Researcher: The target is a DUF3806 domain-containing protein from Agromyces.

Target sequence: MPLFGNRSRSALPPLAELVEQEREWIDAHLDLVEGTGTDVADADQVRGLYEHWAGRWKRINPPERSDPRTRINALGVALGEHLVRCTSLEWRITTDEYRPELVVINPRSRTMLSPVQLVEQNWLAEKPGTFITEVVEVERARNPAKGRRGRP

Starting minibinder: MSSKLFKELLKRAQQVAANGSKEELEELEAEVEKRKEEARKESGDSGPVPPFVSEDMLDEILAMAEEALENR

Predicted starting complex, target first:
Amino acid sequence: MPLFGNRSRSALPPLAELVEQEREWIDAHLDLVEGTGTDVADADQVRGLYEHWAGRWKRINPPERSDPRTRINALGVALGEHLVRCTSLEWRITTDEYRPELVVINPRSRTMLSPVQLVEQNWLAEKPGTFITEVVEVERARNPAKGRRGRP
Amino acid sequence: MSSKLFKELLKRAQQVAANGSKEELEELEAEVEKRKEEARKESGDSGPVPPFVSEDMLDEILAMAEEALENR
Repeated sequence: MPLFGNRSRSALPPLAELVEQEREWIDAHLDLVEGTGTDVADADQVRGLYEHWAGRWKRINPPERSDPRTRINALGVALGEHLVRCTSLEWRITTDEYRPELVVINPRSRTMLSPVQLVEQNWLAEKPGTFITEVVEVERARNPAKGRRGRP
Repeated sequence: MSSKLFKELLKRAQQVAANGSKEELEELEAEVEKRKEEARKESGDSGPVPPFVSEDMLDEILAMAEEALENR
């Protein structure tokens, strides 16, 4: 019955479940975020941390700026974990690239987000943290949490 | 080196940030440098190690403690 494989670019790339090492990487970055007093379960707090860190970094003279990569990674992990906790999105890692990337996906709807890349793009573009709360609102509507009955 | 050791260093950095002295920060710096040297000896030329703990993560632990002391 299938006439041919549809290889369109809208198809999800090859993905794998996380192994222990990748989960530990996520956990370490969550520990960093929570070490600042930020509650990952609260999207407004994750946004607040982004605005604190990116705002301070932007105001520091360029020769004195630290490399923001780890903070960008930590914020992306915090955003992705928030999404996993409050939507039907799940962590996966890409496998068809020379450099694997953590993503959150809904395999039924084929939704895929790279939360680290999203934070990086906005950070480097010097955007405010509004994208964080906006993406959470959008994804809660598009990928509602499954099987939640009688959960007040 | 393991996620357990990373968590211990992070906890120590949080303690330095909250109530520590500059001397305690210097002790943490020395321990972090020691762990970076151990990681380099183990990995050889495999270069960037995408595992659960990297030198960048260790540097961030120090940066967090330094920033907190500056704000006190």

Modeller: All structures and binding effects here are predictions, not measurements, and may be mistaken.

Researcher: The first edit is P50N, in a binder loop. The starting design has no reliable placement on the target, so the proline's contacts are unknown. How does this affect predicted affinity?

Modeller: Predicted affinity increases, making this the best design so far. N50 only grazes the target's E24, too little to explain the gain. Replacing a rigid proline may let the loop settle differently.

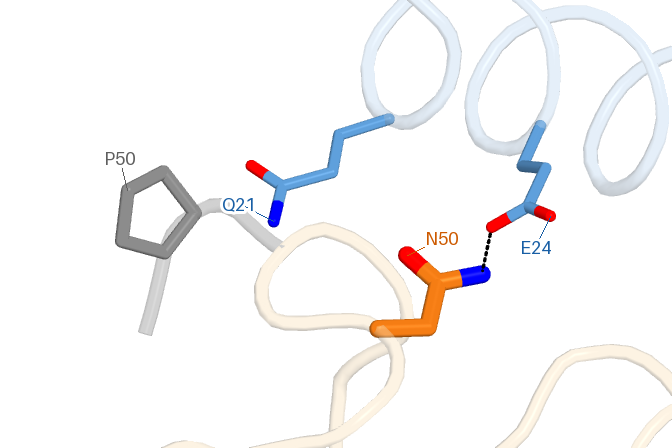
P50N near target Q21 and E24, with the old binder overlaid on the new pose, the old side chain gray, the new one orange and target residues blue. Dashes in these pictures mark polar contacts in a single prediction; only those that persist from model to model count as bonds in the text.

Researcher: S3R changes a serine in the binder's first helix that has no steady target contact. Is the variant expected to hold on as well as before?

Modeller: Yes, and even better, so it becomes the best design so far. R3 lies against the target's D27 and forms salt bridges with D27 and D31. A long, positive side chain probably reaches acids that serine cannot. The binder's L10 also gains contact with target G35, while its F6 leaves target A28.

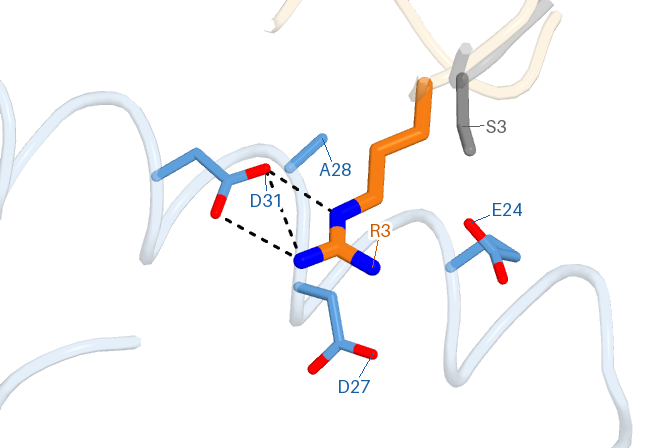
S3R with target E24, D27, A28 and D31.

Researcher: Binder V49, in the loop, makes no consistent contact with the target. Is predicted binding enhanced by V49E?

Modeller: No, it is essentially unaltered, and valine stays. E49 merely brushes the target's Q21, so the position seems too peripheral for this swap to matter.

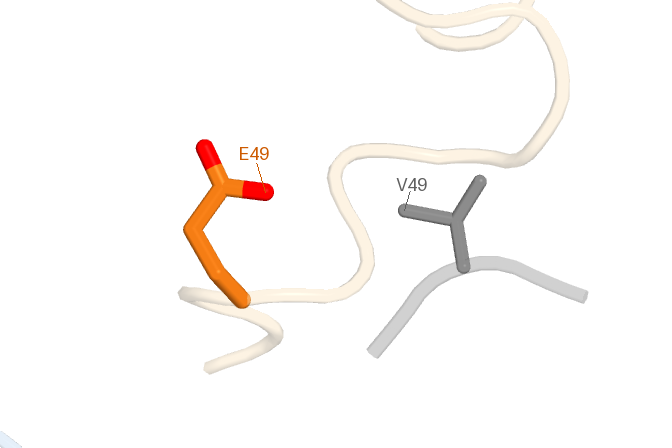
V49E, with the old binder overlaid on the new pose and no target residue close enough to draw.

Researcher: Binder R3 pairs with the target's D27 and D31. Is the design improved by R3L?

Modeller: It appears not; predicted binding worsens. L3 rests on target A28 but cannot form salt bridges. The binder's K7 picks one up with target D31, apparently without making up the loss. This supports a role for positive charge at position 3.

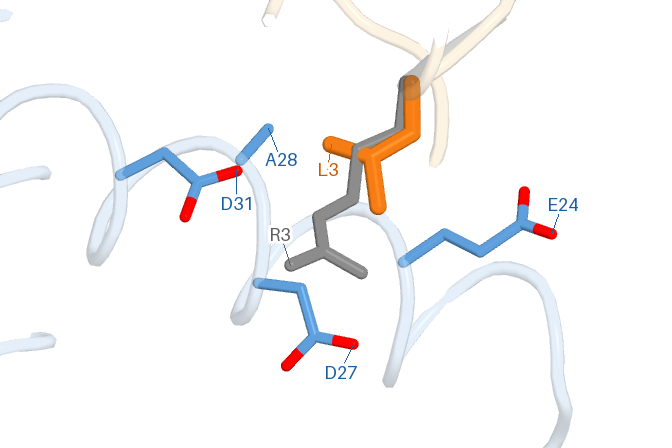
R3L with target E24, D27, A28 and D31.

Researcher: K7, in the binder's first helix, leans on the target's D31. Is the binder predicted to be worse after K7N than the best design so far?

Modeller: Yes, it is expected to bind far worse. N7 still touches target D31 and even hydrogen-bonds to it, and binder P51 gains contact with target Q21. A short, neutral amide is probably a poor substitute for a positive charge beside this acidic patch.

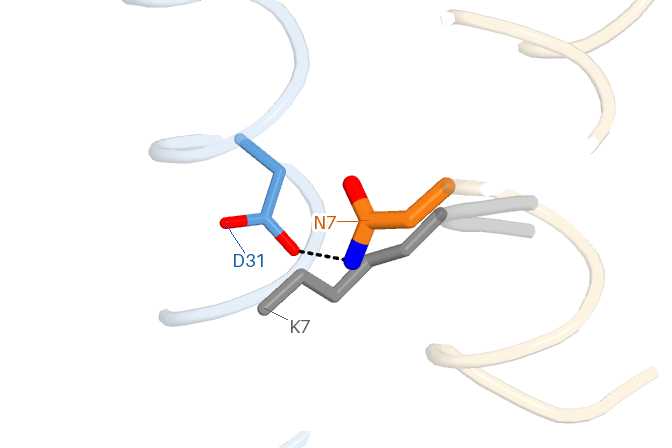
K7N with target D31.

Researcher: F6, on the same binder helix, sits against the target's L32. Does predicted binding rise after F6Y?

Modeller: No, it falls. Y6 contacts target A28 and hydrogen-bonds to its backbone, but no longer meets L32, and binder F52 loses target Q21. Accommodating the hydroxyl may pull the ring away from its hydrophobic partner for too little return.

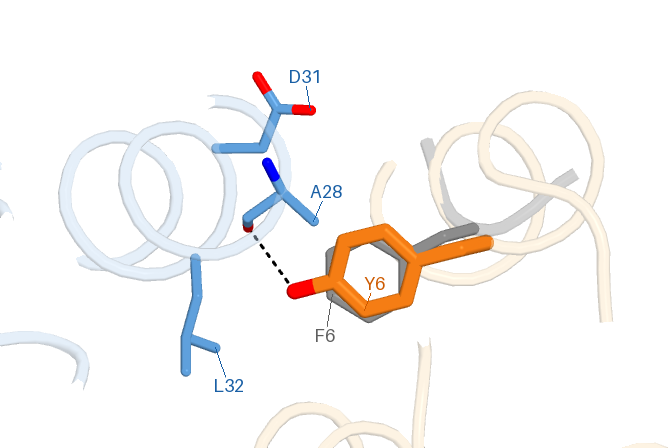
F6Y with target A28, D31 and L32.

Researcher: A63, in the binder's third helix, only skims the target's R71. What does A63M do to computed affinity?

Modeller: Computed affinity decreases. M63 makes just glancing contact with target S66 and R71, while binder L10 gains target L32. The contacts don't clearly explain the drop, though the larger side chain seems to find no pocket to fill.

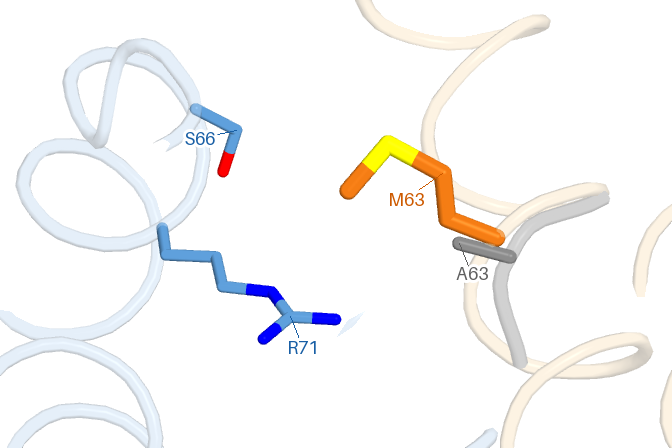
A63M with target S66 and R71.

Researcher: E67, further along that binder helix, forms a salt bridge with the target's R56. Should the E67R variant hold on as well as the best design so far?

Modeller: No, it is predicted to hold on much less well. R67 puts a positive charge near target R56 and R71, likely turning attraction into repulsion. Binder F52 also loses contact with target Q21.

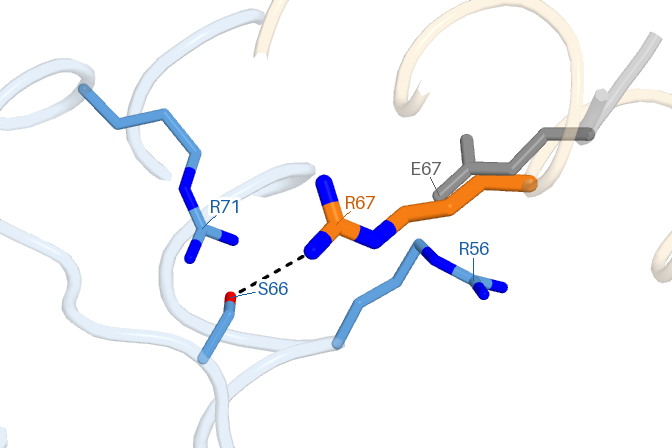
E67R with target R56, S66 and R71.

Researcher: M64, also in the binder's third helix, rests on the target's T36. Does M64E enhance modelled binding?

Modeller: No, it is greatly diminished in the model, and the binder has no dependable placement. There are no new contacts to trust, but putting a charge where methionine lay against the target may be costly, since a carboxylate prefers to stay in water.

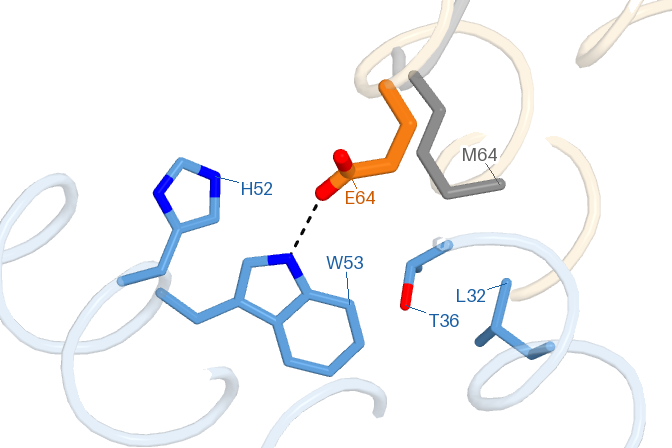
M64E with target L32, T36, H52 and W53.

Researcher: E60, in the binder's third helix, touches the target's L32, T70 and R71, with a salt bridge to R71. Does E60M improve the binder?

Modeller: Apparently not; computed binding weakens. M60 keeps those neighbours and adds target W53, and binder D56 now meets target T70. The salt bridge is gone, however, which suggests the charge is worth more here than extra hydrophobic contact.

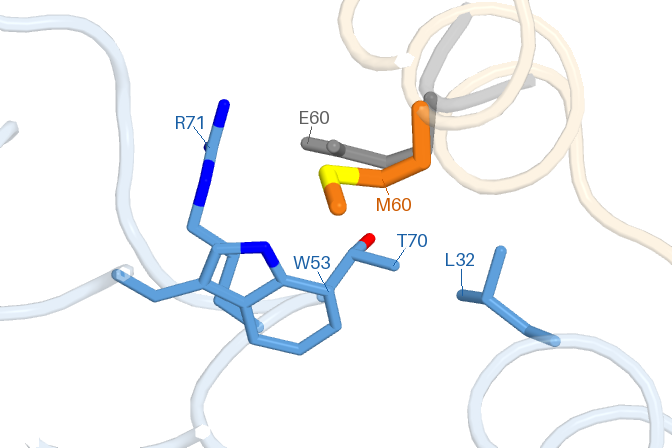
E60M with target L32, W53, T70 and R71.

Researcher: E67W replaces the binder glutamate that pairs with the target's R56. Is this predicted to be a worse binder than the best design so far?

Modeller: Yes, it is predicted to bind worse. W67 lies against target H52 and R56 but offers no negative charge. The loss is smaller than with arginine, consistent with an acid suiting this spot best and a base least.

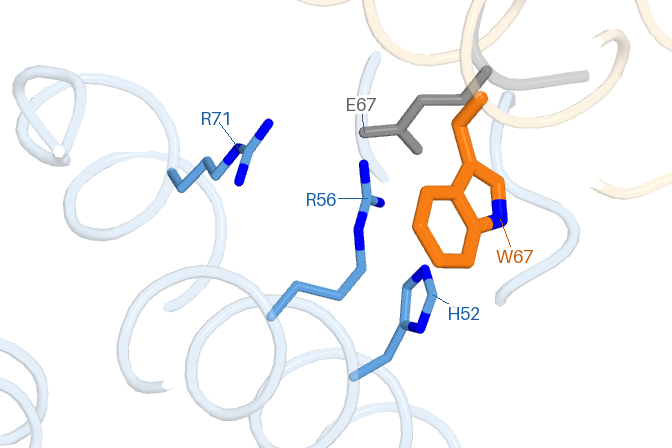
E67W with target H52, R56 and R71.

Researcher: R3K/F6L/Q14L alters the binder's first helix. R3 pairs with target D27 and D31, F6 touches target L32, and Q14 sits against target G35, hydrogen-bonding to its backbone. Does expected binding rise?

Modeller: No, it falls sharply, and the model cannot place the binder with confidence. Lysine keeps the charge but has less reach, L6 is smaller than phenylalanine, and L14 has no side-chain group for the hydrogen bond. Any of these could contribute, and their effects cannot be separated.

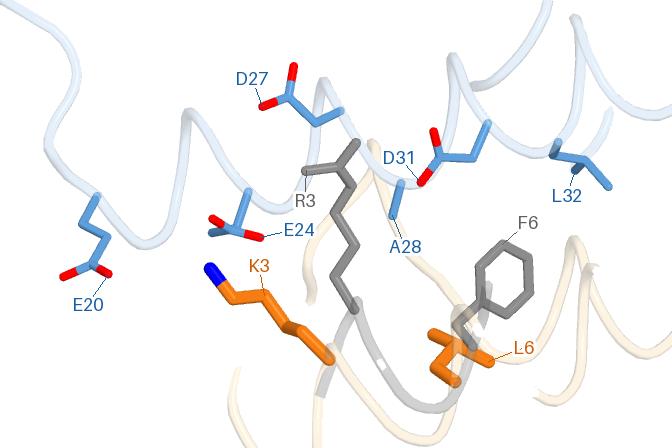
R3K and F6L overlaid on the earlier design's pose, with target E20, E24, D27, A28, D31 and L32.

Researcher: L10, in the binder's first helix, lies against the target's D31 and G35. What is the effect of L10E on predicted affinity?

Modeller: Predicted affinity decreases greatly, and the binding arrangement becomes uncertain. Glutamate would replace a hydrophobic contact with a negative charge beside target D31, a plausible source of repulsion.

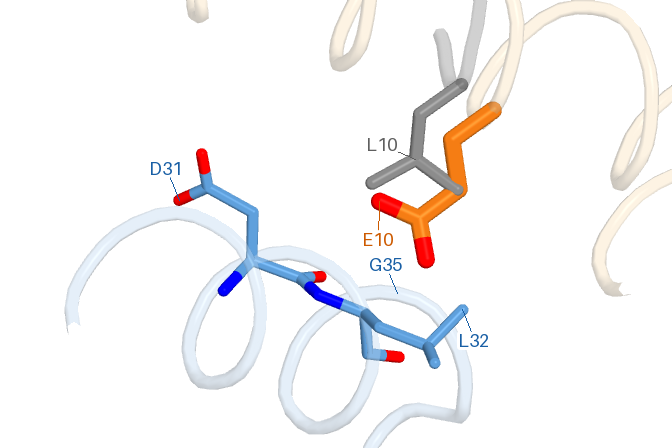
L10E with target D31, L32 and G35.

Researcher: L10A changes that same binder leucine by the target's D31 and G35. Is the variant expected to hold on as well as the best design so far?

Modeller: No, its predicted hold is far weaker, again with no trustworthy placement. Alanine adds no charge, so repulsion cannot be the whole story at this position. Hydrophobic bulk is probably needed to meet the target helix, where glycine leaves the surface open.

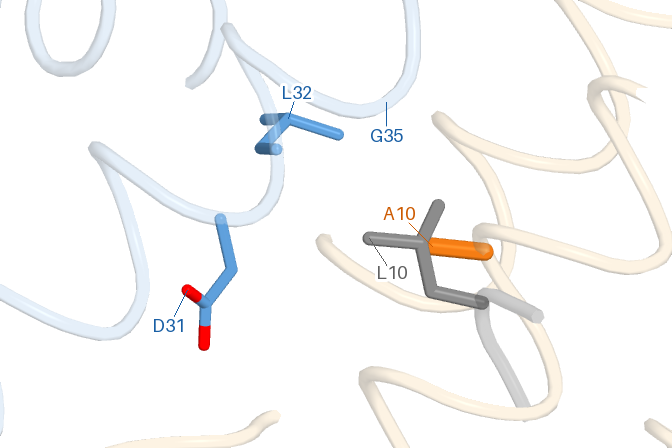
L10A with target D31, L32 and G35.

Researcher: Binder E60 contacts the target's L32 and T70 and pairs with its R71. Is computed binding enhanced by E60R?

Modeller: No, it is strongly diminished, and no clear binding arrangement emerges. Arginine would face target R71 with a like charge. As at binder position 67, reversing the charge seems to cost more than removing it.

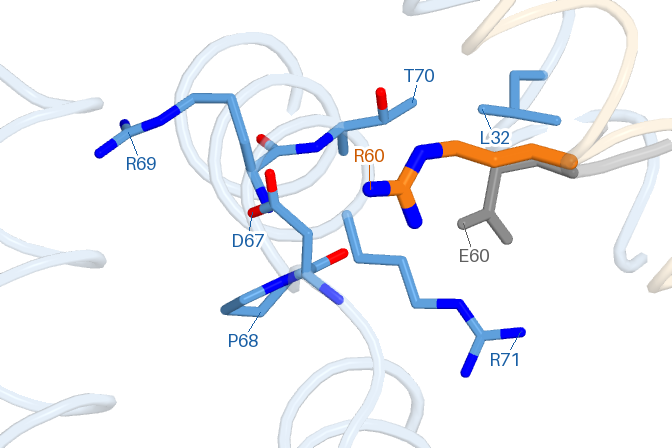
E60R overlaid on the earlier design's pose, with target L32, D67, P68, R69, T70 and R71.

Researcher: In the best design so far, the binder's loop residue N50 has no lasting target contact. Does N50L improve it?

Modeller: It appears not; modelled binding worsens. L50 just grazes target Q21, while binder F6 gains target A28 and binder L10 loses target G35. Asparagine fares better than both proline and leucine, perhaps through loop shape, since direct contacts explain little.

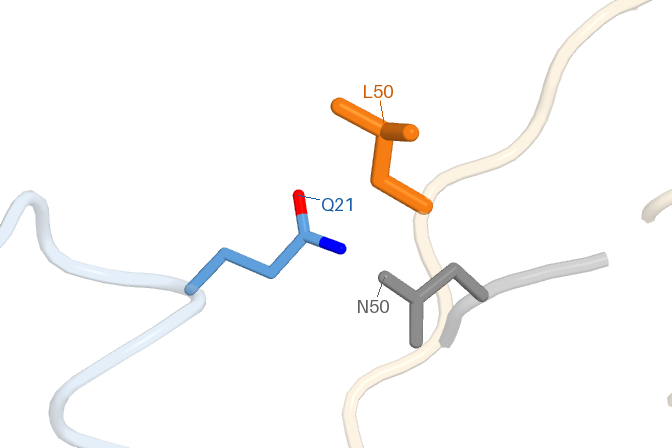
N50L near target Q21, with the old binder overlaid on the new pose.

Researcher: In the binder, F6 touches target L32, L10 touches target D31 and G35, and the loop residue F52 touches target Q21 and E24. Is predicted binding worse after F6R/L10I/F52P than in the best design so far?

Modeller: No, it is predicted to bind better, and this becomes the best design so far. R6 lies against target A28 and D31 and forms a salt bridge with D31. I10 keeps contact with D31, and P52 has no steady target partner. Elsewhere, binder R3 now rests on target D31, binder V53 meets target W25, and binder E70 pairs with target R56. More positive charge by the acidic patch, retained bulk at position 10 and a reshaped loop could all help, but no edit can be credited alone.

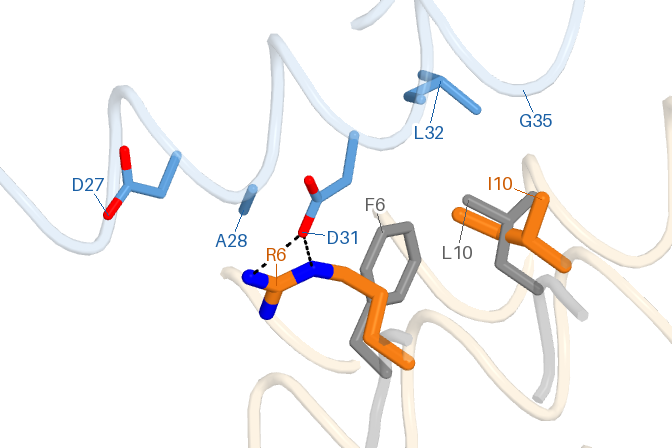
F6R and L10I with target D27, A28, D31, L32 and G35.

Researcher: Binder S21, in a loop, has no steady target contact. Binder E60 touches target L32 and T70 and pairs with R71, and binder M64 now rests on target G35. Does predicted binding rise after S21T/E60V/M64E?

Modeller: No, it falls steeply, and the binder shifts on the target. T21 has no steady contact either. V60 touches target L32, W53, T70 and R71 without a salt bridge, and E64 lies against target W53 and hydrogen-bonds to it. Binder R6 no longer rests on target D31, binder V53 leaves W25, and binder E67 loses a salt bridge with R71. The drop fits the earlier results at positions 60 and 64, though the blame cannot be divided.

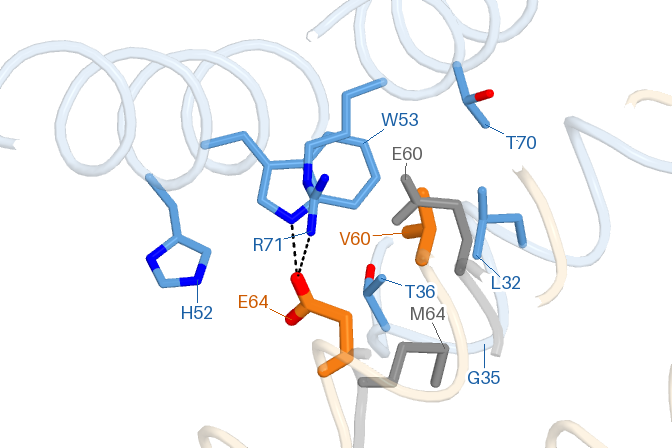
E60V and M64E with target L32, G35, T36, H52, W53, T70 and R71.

Researcher: S43, in the binder's second helix, has no consistent target contact. Binder A63 skims target R71, and binder M64 rests on target G35. How does S43A/A63E/M64E affect expected affinity?

Modeller: Expected affinity decreases greatly. A43 still has no steady contact. E63 and E64 both form salt bridges with target R56, and E64 hydrogen-bonds to target H52 and W53. Binder V53 gains target H29 and binder I61 gains target L32. However, binder R3 and R6 no longer rest on target D31, and binder E67 loses its bridge to target R71. The new polar contacts seem to come at the expense of existing ones. M64E is a likely contributor, since it also fares badly alone.

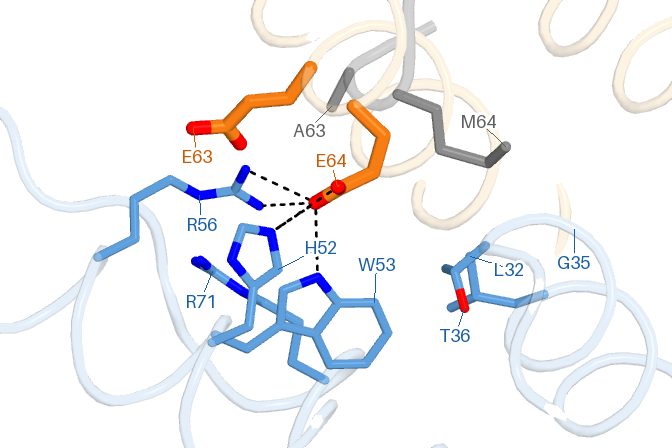
M64E and A63E with target L32, G35, T36, H52, W53, R56 and R71.

Researcher: Which design is best overall?

Modeller: The one carrying S3R/F6R/L10I/P50N/F52P. It is predicted to bind far better than the start, with a confidently modelled interface.

Final sequence: MSRKLRKELIKRAQQVAANGSKEELEELEAEVEKRKEEARKESGDSGPVNPPVSEDMLDEILAMAEEALENR

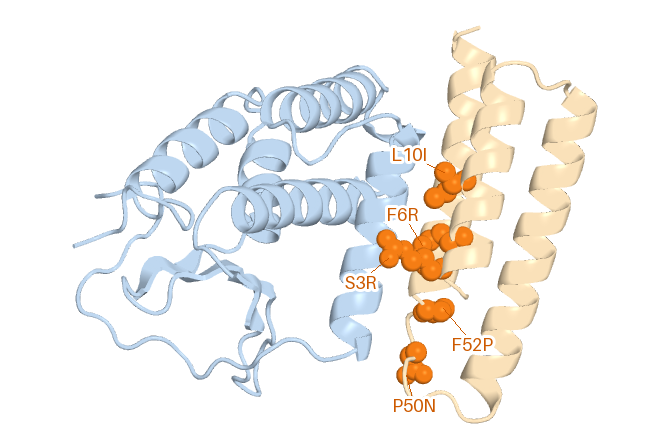
The whole final complex, with the target pale blue, the binder pale orange and side chains that differ from the start as orange spheres.

Researcher: What does this target want from a binder?

Modeller: The predictions favor opposite charges on two binder helices, with hydrophobic contact between them. On the first helix, they favor long, positive side chains at R3, R6 and K7, facing the target's acidic D27 and D31. Position 10 suits a bulky hydrophobic residue such as leucine or isoleucine, and binder Q14 hydrogen-bonds to the backbone of target G35.

On the third helix, they favor acids: binder E60, E67 and E70 pair with the target's basic patch of R56 and R71. Binder V53 covers target W25, M57 covers target A28, H29 and L32, and M64 covers target G35. Of the residues in these contacts, binder R6, Q14, V53, M57 and E70 have no single edit establishing their worth. In the loop, asparagine is favored at position 50.

The predictions argue against removing the charge at binder positions 3, 7, 60 or 67, and especially against reversing it at 60 or 67. They also disfavor alanine at 10, glutamate at 10 or 64, tyrosine at 6 and methionine at 63. A new hydrogen bond or extra contact often fails to repay the loss of a well-matched charge or hydrophobic side chain.